Minibinder variants against 6-carboxy-5,6,7,8-tetrahydropterin synthase

The target is 6-carboxy-5,6,7,8-tetrahydropterin synthase.

Target sequence: MKDRRIDTTKIFTFDSAHKLNDYDGDCKYLHGHTYKLEVTVRGRRDSCGMVIDFKDLKAIVKEEIISELDHRYLNDIFSFNPTCENMVEWIFEKLDSRLSKGESSLQKIVLWETPTSYATLEREEYDAS

Starting minibinder sequence: NQEELEMNQVALGTFKRMYRKAIADGETNEKYLAFLEESIRLFKRLVRRAQGGPDEEDDNNFQ

Predicted structure:
């Protein structure tokens, strides 16, 4: 088998509420969402044939993201407007140090705010700042 | 409209799950619990209104 870098993805859900601030007029409404979070790790396969053990990926994301956001009012957690765009960057930052080790790195975060609306942040863009 | 109804149904379900978890975990933060209760009341009314029901039925059942 060639020594390729492979993208592996695990998907999570969590329920949160937020209110978006600084919108004009009648736009300051409380919203609840079931978020879908896709976490992609890129790396070469180890001696066991894995980029990352999905059990380890699950444990890290549950500890860093799900335990912090699930069943919570996000405006009490964040100092920024909890838009999908702002949240996807925060999630990338929180996970990067835990998932980007050795031969693997965090490649991409996709956060769905609704079944049809999502934000994406990829490694290349994250590093470009 | 139907999209708004669906969002309100998701919100209602989300706040009910938040409340049930808070109770199961023994939550003692009174402000947080009050926020959950008020949010459930709000979204119950919004869902009922979109479905043609009365505004005041059983607003104090948070389970």
């Amino acid at each position: 088998m060639k020594d390729r870098r492979i993208d592996t993805t695990k998907i999570f859900t969590f329920d949160s509420a937020h209110k978006l601030n600084d919108y004009d007029g009648d736009c300051k409404y409380l919203h609840g969402h079931t978020y879908k979070l896709e976490v992609t790790v890129r790396g070469r396969r180890d001696s066991c044939g894995m980029v990352i053990d999905f059990k380890d990926l699950k444990a890290i994301v549950k500890e860093e993201i799900i335990s912090e956001l699930d069943h919570r009012y996000l405006n009490d957690i964040f100092s920024f407007n909890p838009t999908c765009e702002n949240m996807v960057e925060w999630i990338f930052e929180k996970l990067d140090s835990r998932l980007s080790k050795g031969e693997s790195s965090l490649q991409k975060i996709v956060l769905w705010e609704t079944p049809t609306s999502y934000a994406t942040l990829e490694r290349e863009e994250y590093d470009a700042s | 409209n139907q999209e708004e109804l669906e969002m309100n149904q998701v919100a209602l379900g989300t706040f009910k799950r938040m409340y049930r978890k808070a109770i199961a975990d023994g939550e003692t933060n009174e402000k947080y619990l009050a926020f959950l209760e008020e949010s459930i009341r709000l979204f119950k009314r919004l869902v009922r209104r979109a479905q043609g029901g009365p505004d005041e039925e059983d607003d104090n059942n948070f389970q």

All structures and binding outcomes here come from computed models of the complex, not from measurements.

Trial 1 makes the replacement Met18→Gly in helix 1 of the binder, where methionine rests against target His71 and Arg72. The variant is predicted to underperform the starting design, which remains the parent for the next trial. The model cannot place it reliably on the target. Glycine removes the whole side chain and tends to destabilize helices, so both lost packing and a less stable helix may contribute.

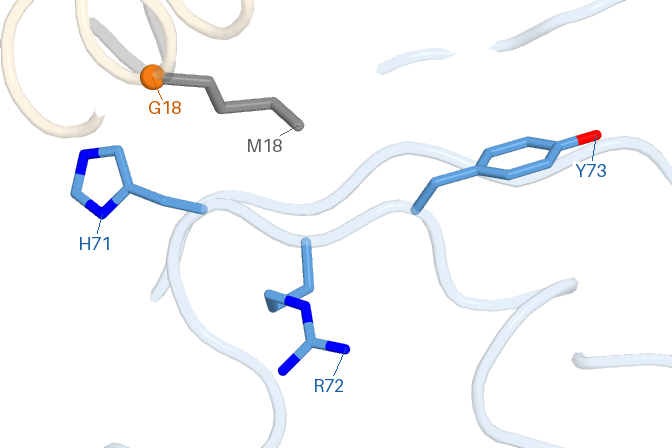
Met18→Gly laid onto the parent's pose, with the old side chain in gray, the new residue in orange and target His71, Arg72 and Tyr73 in blue. The close-ups each come from a single predicted structure, whose polar contacts are dashed; the text goes by what most predictions agree on, which may be fewer bonds.

Trial 2 is Arg17→Ser in helix 1, replacing an arginine that forms a salt bridge with target Asp15. Predicted binding after the replacement is stronger, and this variant becomes the parent. The serine lies against target His71. Binder Thr14 gains contact with target Arg72 and binder Phe15 with target Tyr73, while binder Met18 leaves target His71 and binder Phe35 leaves target Leu30. A short side chain may let the helix settle in a way that outweighs the lost salt bridge.

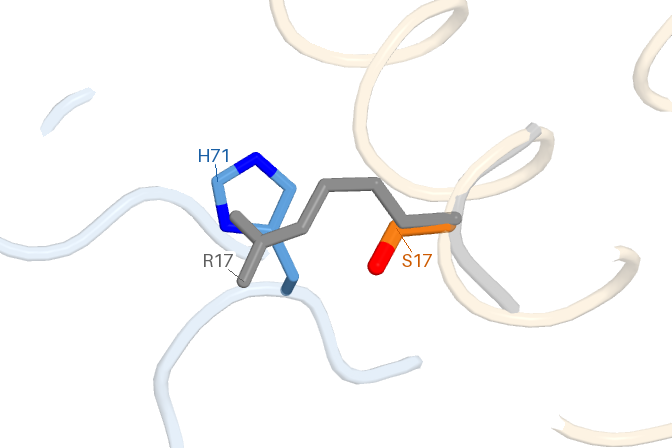
Arg17→Ser beside target His71, with the old binder laid onto the new pose.

Trial 3 tests Thr14→Val in helix 1, where the parent's threonine touches target Ser16, His71 and Arg72. The replacement greatly boosts predicted affinity and is carried forward. Valine keeps those contacts and adds target Asp15. The two side chains have nearly the same shape, with a methyl in place of a hydroxyl, so the gain probably comes from covering this patch without the cost of burying a polar group.

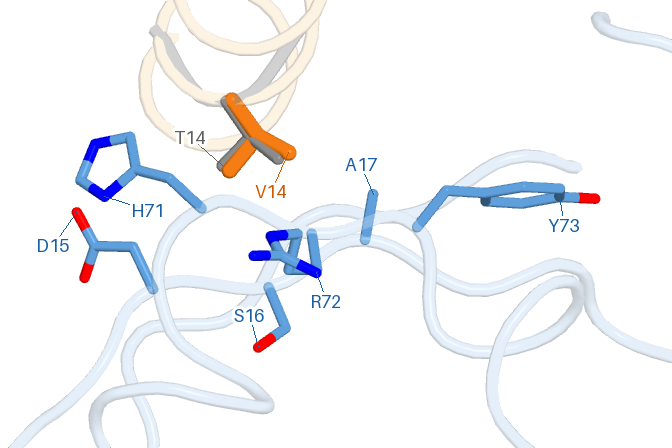
Thr14→Val among target Asp15, Ser16, His71 and Arg72.

Trial 4 introduces Met7→Tyr early in helix 1, where methionine only grazes target His31, Gly32 and His33. Applied to the parent, it yields a much looser binder in the prediction and is dropped. The tyrosine meets target Thr114 instead. A rigid ring may fit this edge less easily than flexible methionine, though the contacts alone do not explain so large a loss.

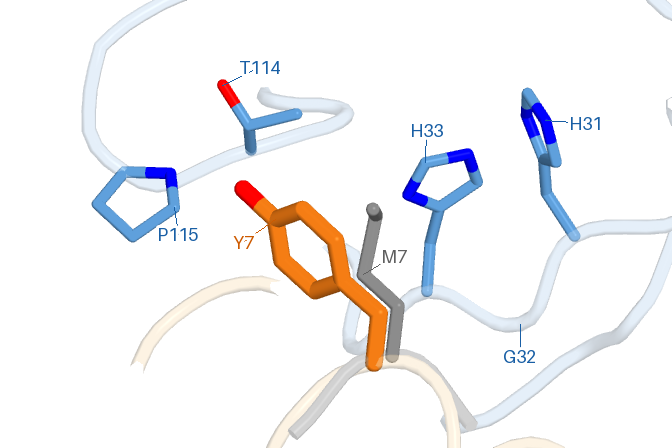
Met7→Tyr with target His31, Gly32, His33, Thr114 and Pro115.

Trial 5 moves to the binder's helix 2 with Phe35→Ile, changing a ring that leans on target Tyr73. The binder with isoleucine is predicted to fall far behind the parent, so phenylalanine stays. No dependable bound arrangement emerges. A shorter, branched side chain probably cannot reproduce the contact between the two aromatic rings, even though it is also hydrophobic.

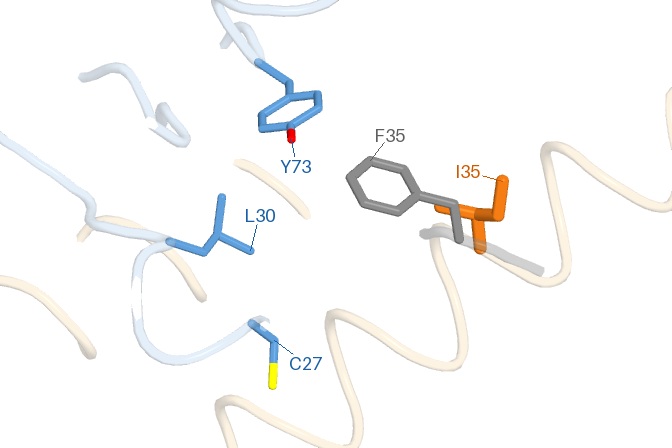
Phe35→Ile near target Cys27, Leu30 and Tyr73.

Trial 6 makes Val14→Trp in helix 1, where valine sits among target Asp15, Ser16, His71 and Arg72. As modelled, the variant underperforms the parent by a wide margin and is set aside. Its position on the target is uncertain. The site accommodates threonine and valine, which are similar in size, and likely has no room for an indole ring.

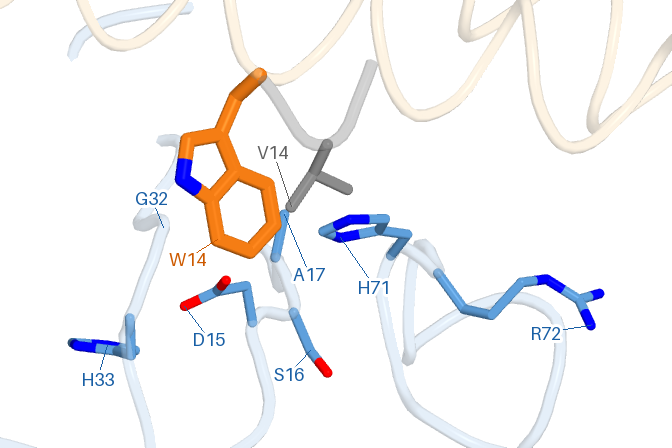
Val14→Trp with target Asp15, Ser16, His71, Arg72 and their neighbours.

Trial 7 is Val10→Tyr, one turn earlier in helix 1, at a valine that contacts target Asp15, Gly32 and His33. Computed binding after the replacement is much weaker, and the parent is unchanged. The model gives no trustworthy placement from which to read new contacts. The helix passes close to the target here, and a long aromatic side chain may hold the two surfaces apart.

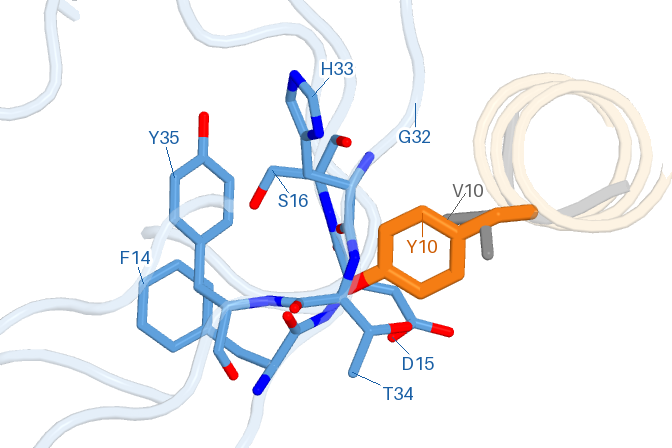
Val10→Tyr laid onto the parent's pose, near target Asp15, Gly32 and His33.

Trial 8 tests Phe35→Tyr, adding a hydroxyl to the helix 2 ring that meets target Tyr73. The replacement severely compromises predicted affinity and is not kept. The new ring makes only glancing contact with target Tyr73. Aromatic character alone seems insufficient: the hydroxyl may crowd the site or lose its water without finding a hydrogen-bond partner.

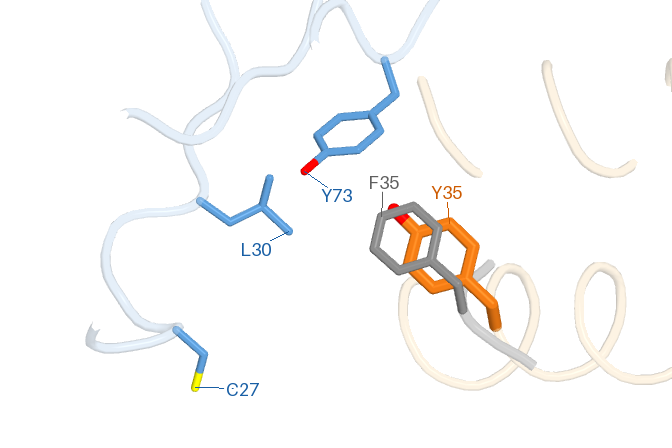
Phe35→Tyr near target Cys27, Leu30 and Tyr73.

Trial 9 makes Phe15→Trp in helix 1, where phenylalanine lies across target Ala17, Leu30 and Tyr73. This yields a binder predicted to be about equivalent to the parent, which is retained. Tryptophan touches the same residues, but the binder shifts. Binder Ala11 now meets target Gly32, binder Val14 trades target His71 for Gly32 and His33, and binder Val10 loses target Asp15 and Gly32. The patch appears to accept a larger ring without any net benefit.

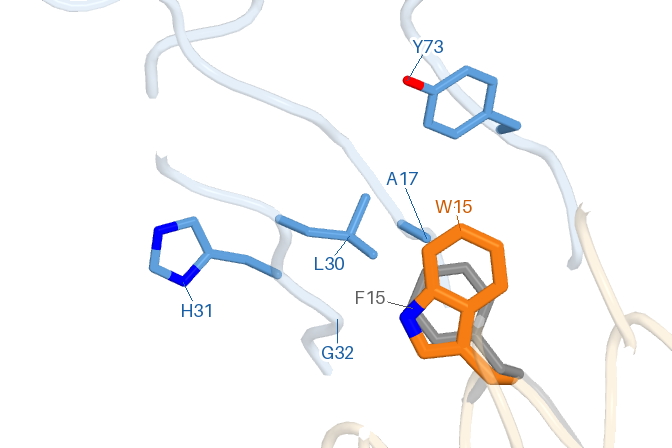
Phe15→Trp with target Ala17, Leu30 and Tyr73, the old binder laid onto the new pose.

Trial 10 introduces Ala11→Leu in helix 1, where alanine lightly brushes target His31 and Gly32. The binder with leucine is expected to fare far worse than the parent and is discarded. The prediction does not settle on a reliable complex. Alanine's light contact probably reflects a narrow gap over the target backbone, too small for leucine.

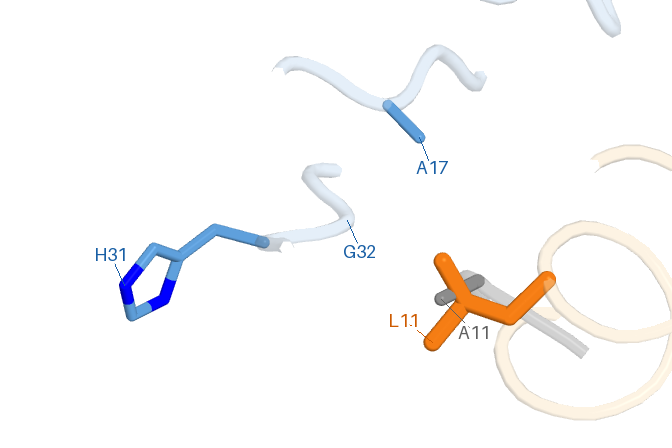
Ala11→Leu facing target Ala17, His31 and Gly32.

Trial 11 is Val10→Arg, at the helix 1 valine that touches target Asp15, Gly32 and His33. The modelled variant underperforms the parent, so valine stays. Arginine forms no salt bridge with target Asp15 and reaches target Pro115 as the binder shifts. Binder Val14 moves from target His71 and Arg72 to Gly32 and His33, and binder Phe15 from target Tyr73 to His31. Together with the tyrosine result, this suggests that position 10 suits a compact side chain.

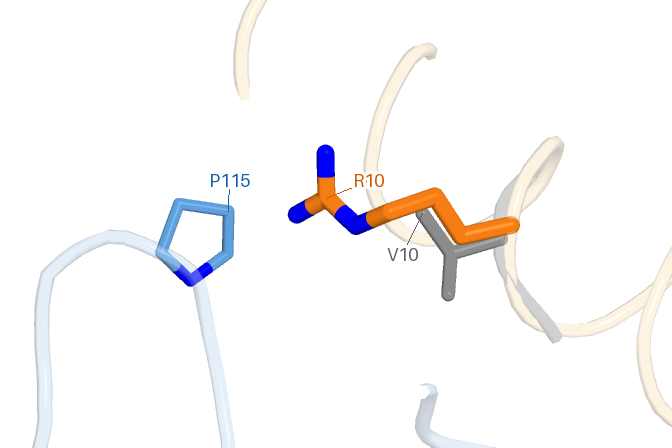
Val10→Arg beside target Pro115, with the old binder laid onto the new pose.

Trial 12 tests Phe15→Asp, replacing the helix 1 ring that covers target Ala17, Leu30 and Tyr73. Binding afterwards is predicted to be far weaker, and the replacement is dropped. The aspartate hydrogen-bonds to the backbone of target Gly32 in a shifted pose. Binder Glu3 gains a hydrogen bond to target Thr116, binder Val14 trades target Ser16 for Gly32 and His33, and binder Val10 loses target Asp15 and Gly32. The new polar contacts apparently cannot make up for uncovering a hydrophobic patch.

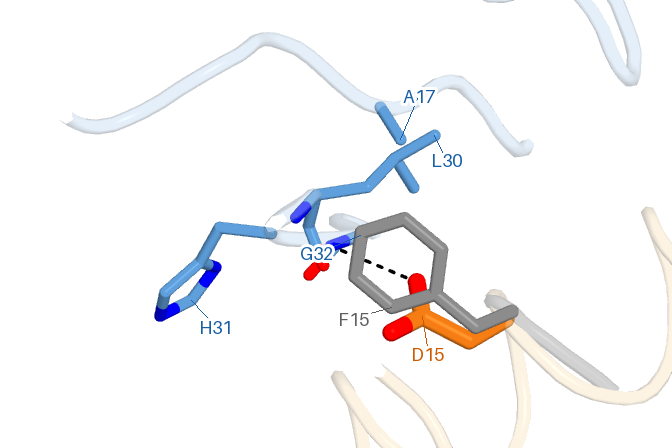
Phe15→Asp with target Ala17, Leu30, His31 and Gly32, the old binder laid onto the new pose.

Trial 13 makes Phe15→Val, putting a small nonpolar residue where the ring meets target Ala17, Leu30 and Tyr73. The replacement sharply reduces computed affinity, and the parent stands. Valine only skims target Leu30. Other contacts rearrange: binder Ser17 gains a hydrogen bond to the backbone of target His71, but binder Val14, Met18 and Phe35 lose target Asp15, Arg72 and Tyr73, respectively. Since tryptophan is tolerated, position 15 likely needs the reach of a large ring as well as hydrophobicity.

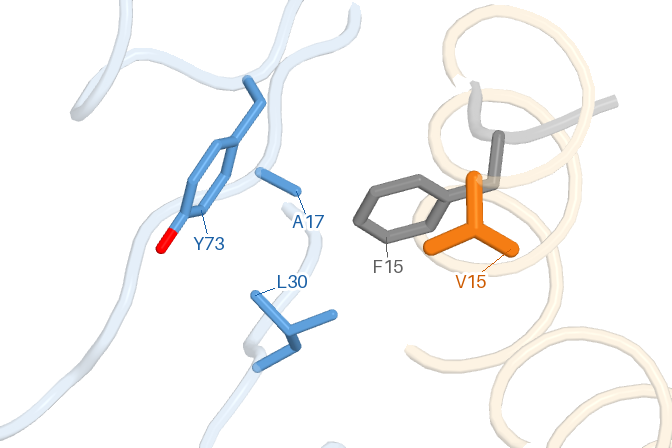
Phe15→Val with target Ala17, Leu30 and Tyr73.

Trial 14 is Ala11→Ser, at the helix 1 alanine that sits just within reach of target His31 and Gly32. Applied to the parent, it yields a tighter binder in the prediction, and this variant becomes the new parent. Serine hydrogen-bonds to the backbone of target Gly32, and binder Ser17 gains a hydrogen bond to target His71. Binder Val14 exchanges target His71 for Gly32 and His33, while binder Val10 loses target Asp15 and Gly32. Unlike leucine, serine seems small enough for the gap, and it gives the target backbone a polar partner.

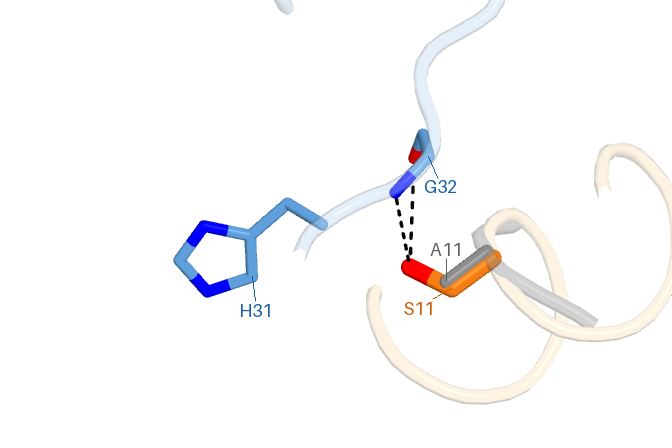
Ala11→Ser facing target His31 and Gly32, with the old binder laid onto the new pose.

Trial 15 introduces Met18→Ile in helix 1, where methionine now contacts target Ala17, His71, Arg72 and Tyr73. The binder with isoleucine roughly matches the parent in predicted binding, and methionine is retained. Isoleucine keeps these contacts except target Tyr73, which binder Tyr32 picks up. Binder Val14 also reaches target Ala17, and binder Ser17 rests against target His71. Set beside the glycine result, this suggests that position 18 needs hydrophobic bulk but allows some variation in shape.

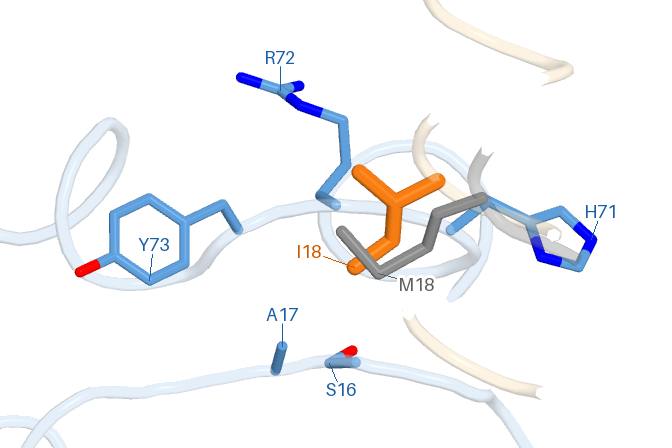
Met18→Ile among target Ala17, His71, Arg72 and Tyr73.

Trial 16 tests Ser39→His in helix 2, where serine has only marginal contact with target Leu30. The variant is predicted to underperform the parent heavily and is not carried forward. Histidine makes fuller contact with that leucine, so the contacts do not account for the loss. One possibility is that a bulky, polar ring is a poor neighbour for this hydrophobic patch.

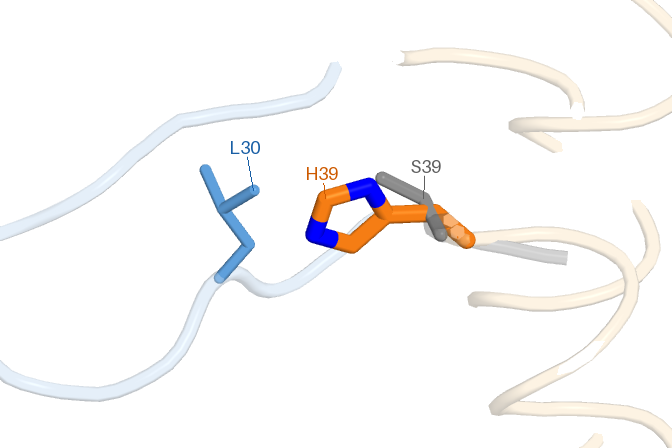
Ser39→His beside target Leu30.

Trial 17 makes Phe35→Val in helix 2, where the parent's ring touches both Leu30 and Tyr73 of the target. Modelled binding after the replacement is much weaker, so phenylalanine stays. Valine loses target Tyr73 and scarcely reaches Leu30, although binder Phe15 gains contact with target His31. As with isoleucine, the side chain is probably too short to fill the place of the ring.

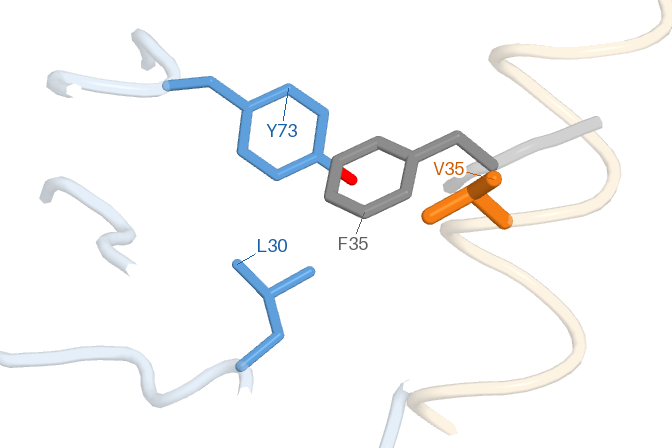
Phe35→Val with target Leu30 and Tyr73.

The best design overall is the variant from trial 14, which carries Arg17→Ser, Thr14→Val and Ala11→Ser. It is predicted to bind far better than the starting design, and its interface is modelled with confidence.

Final minibinder sequence: NQEELEMNQVSLGVFKSMYRKAIADGETNEKYLAFLEESIRLFKRLVRRAQGGPDEEDDNNFQ

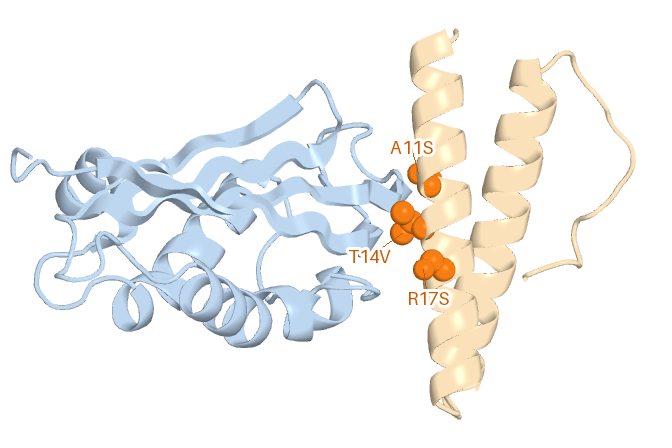
The whole final complex, with the target in pale blue, the binder in pale orange and the side chains that differ from the start as orange spheres.

Against this target, the predictions favor small side chains where helix 1 runs close to the surface. Binder Val10 rests on target His33, and binder Val14 covers target Asp15, Ser16, Gly32 and His33, with nonpolar valine much preferred to threonine at position 14. Serine is favored at binder positions 11 and 17, where it hydrogen-bonds to the backbone of target Gly32 and to target His71, respectively.

Around target Ala17, Leu30 and Tyr73, the predictions favor large hydrophobic residues. Binder position 15 takes phenylalanine or tryptophan, and position 18 takes methionine or isoleucine, either of which also meets target His71 and Arg72. Binder position 35 is stricter, with phenylalanine far ahead of tyrosine, isoleucine and valine. Binder Lys21 on target His71 and binder Phe43 on target Leu30 complete the interface, though no trial varies them.

The predictions disfavor the bulkier residues tried at binder positions 7, 10, 11, 14 and 39, loss of the ring at 15 or 35, and glycine at 18. They also caution against judging a replacement by one polar contact: the design improves on giving up the salt bridge to target Asp15, and a hydrogen bond to target Gly32 accompanies a gain when it comes from binder position 11 but a large loss when it costs the ring at position 15.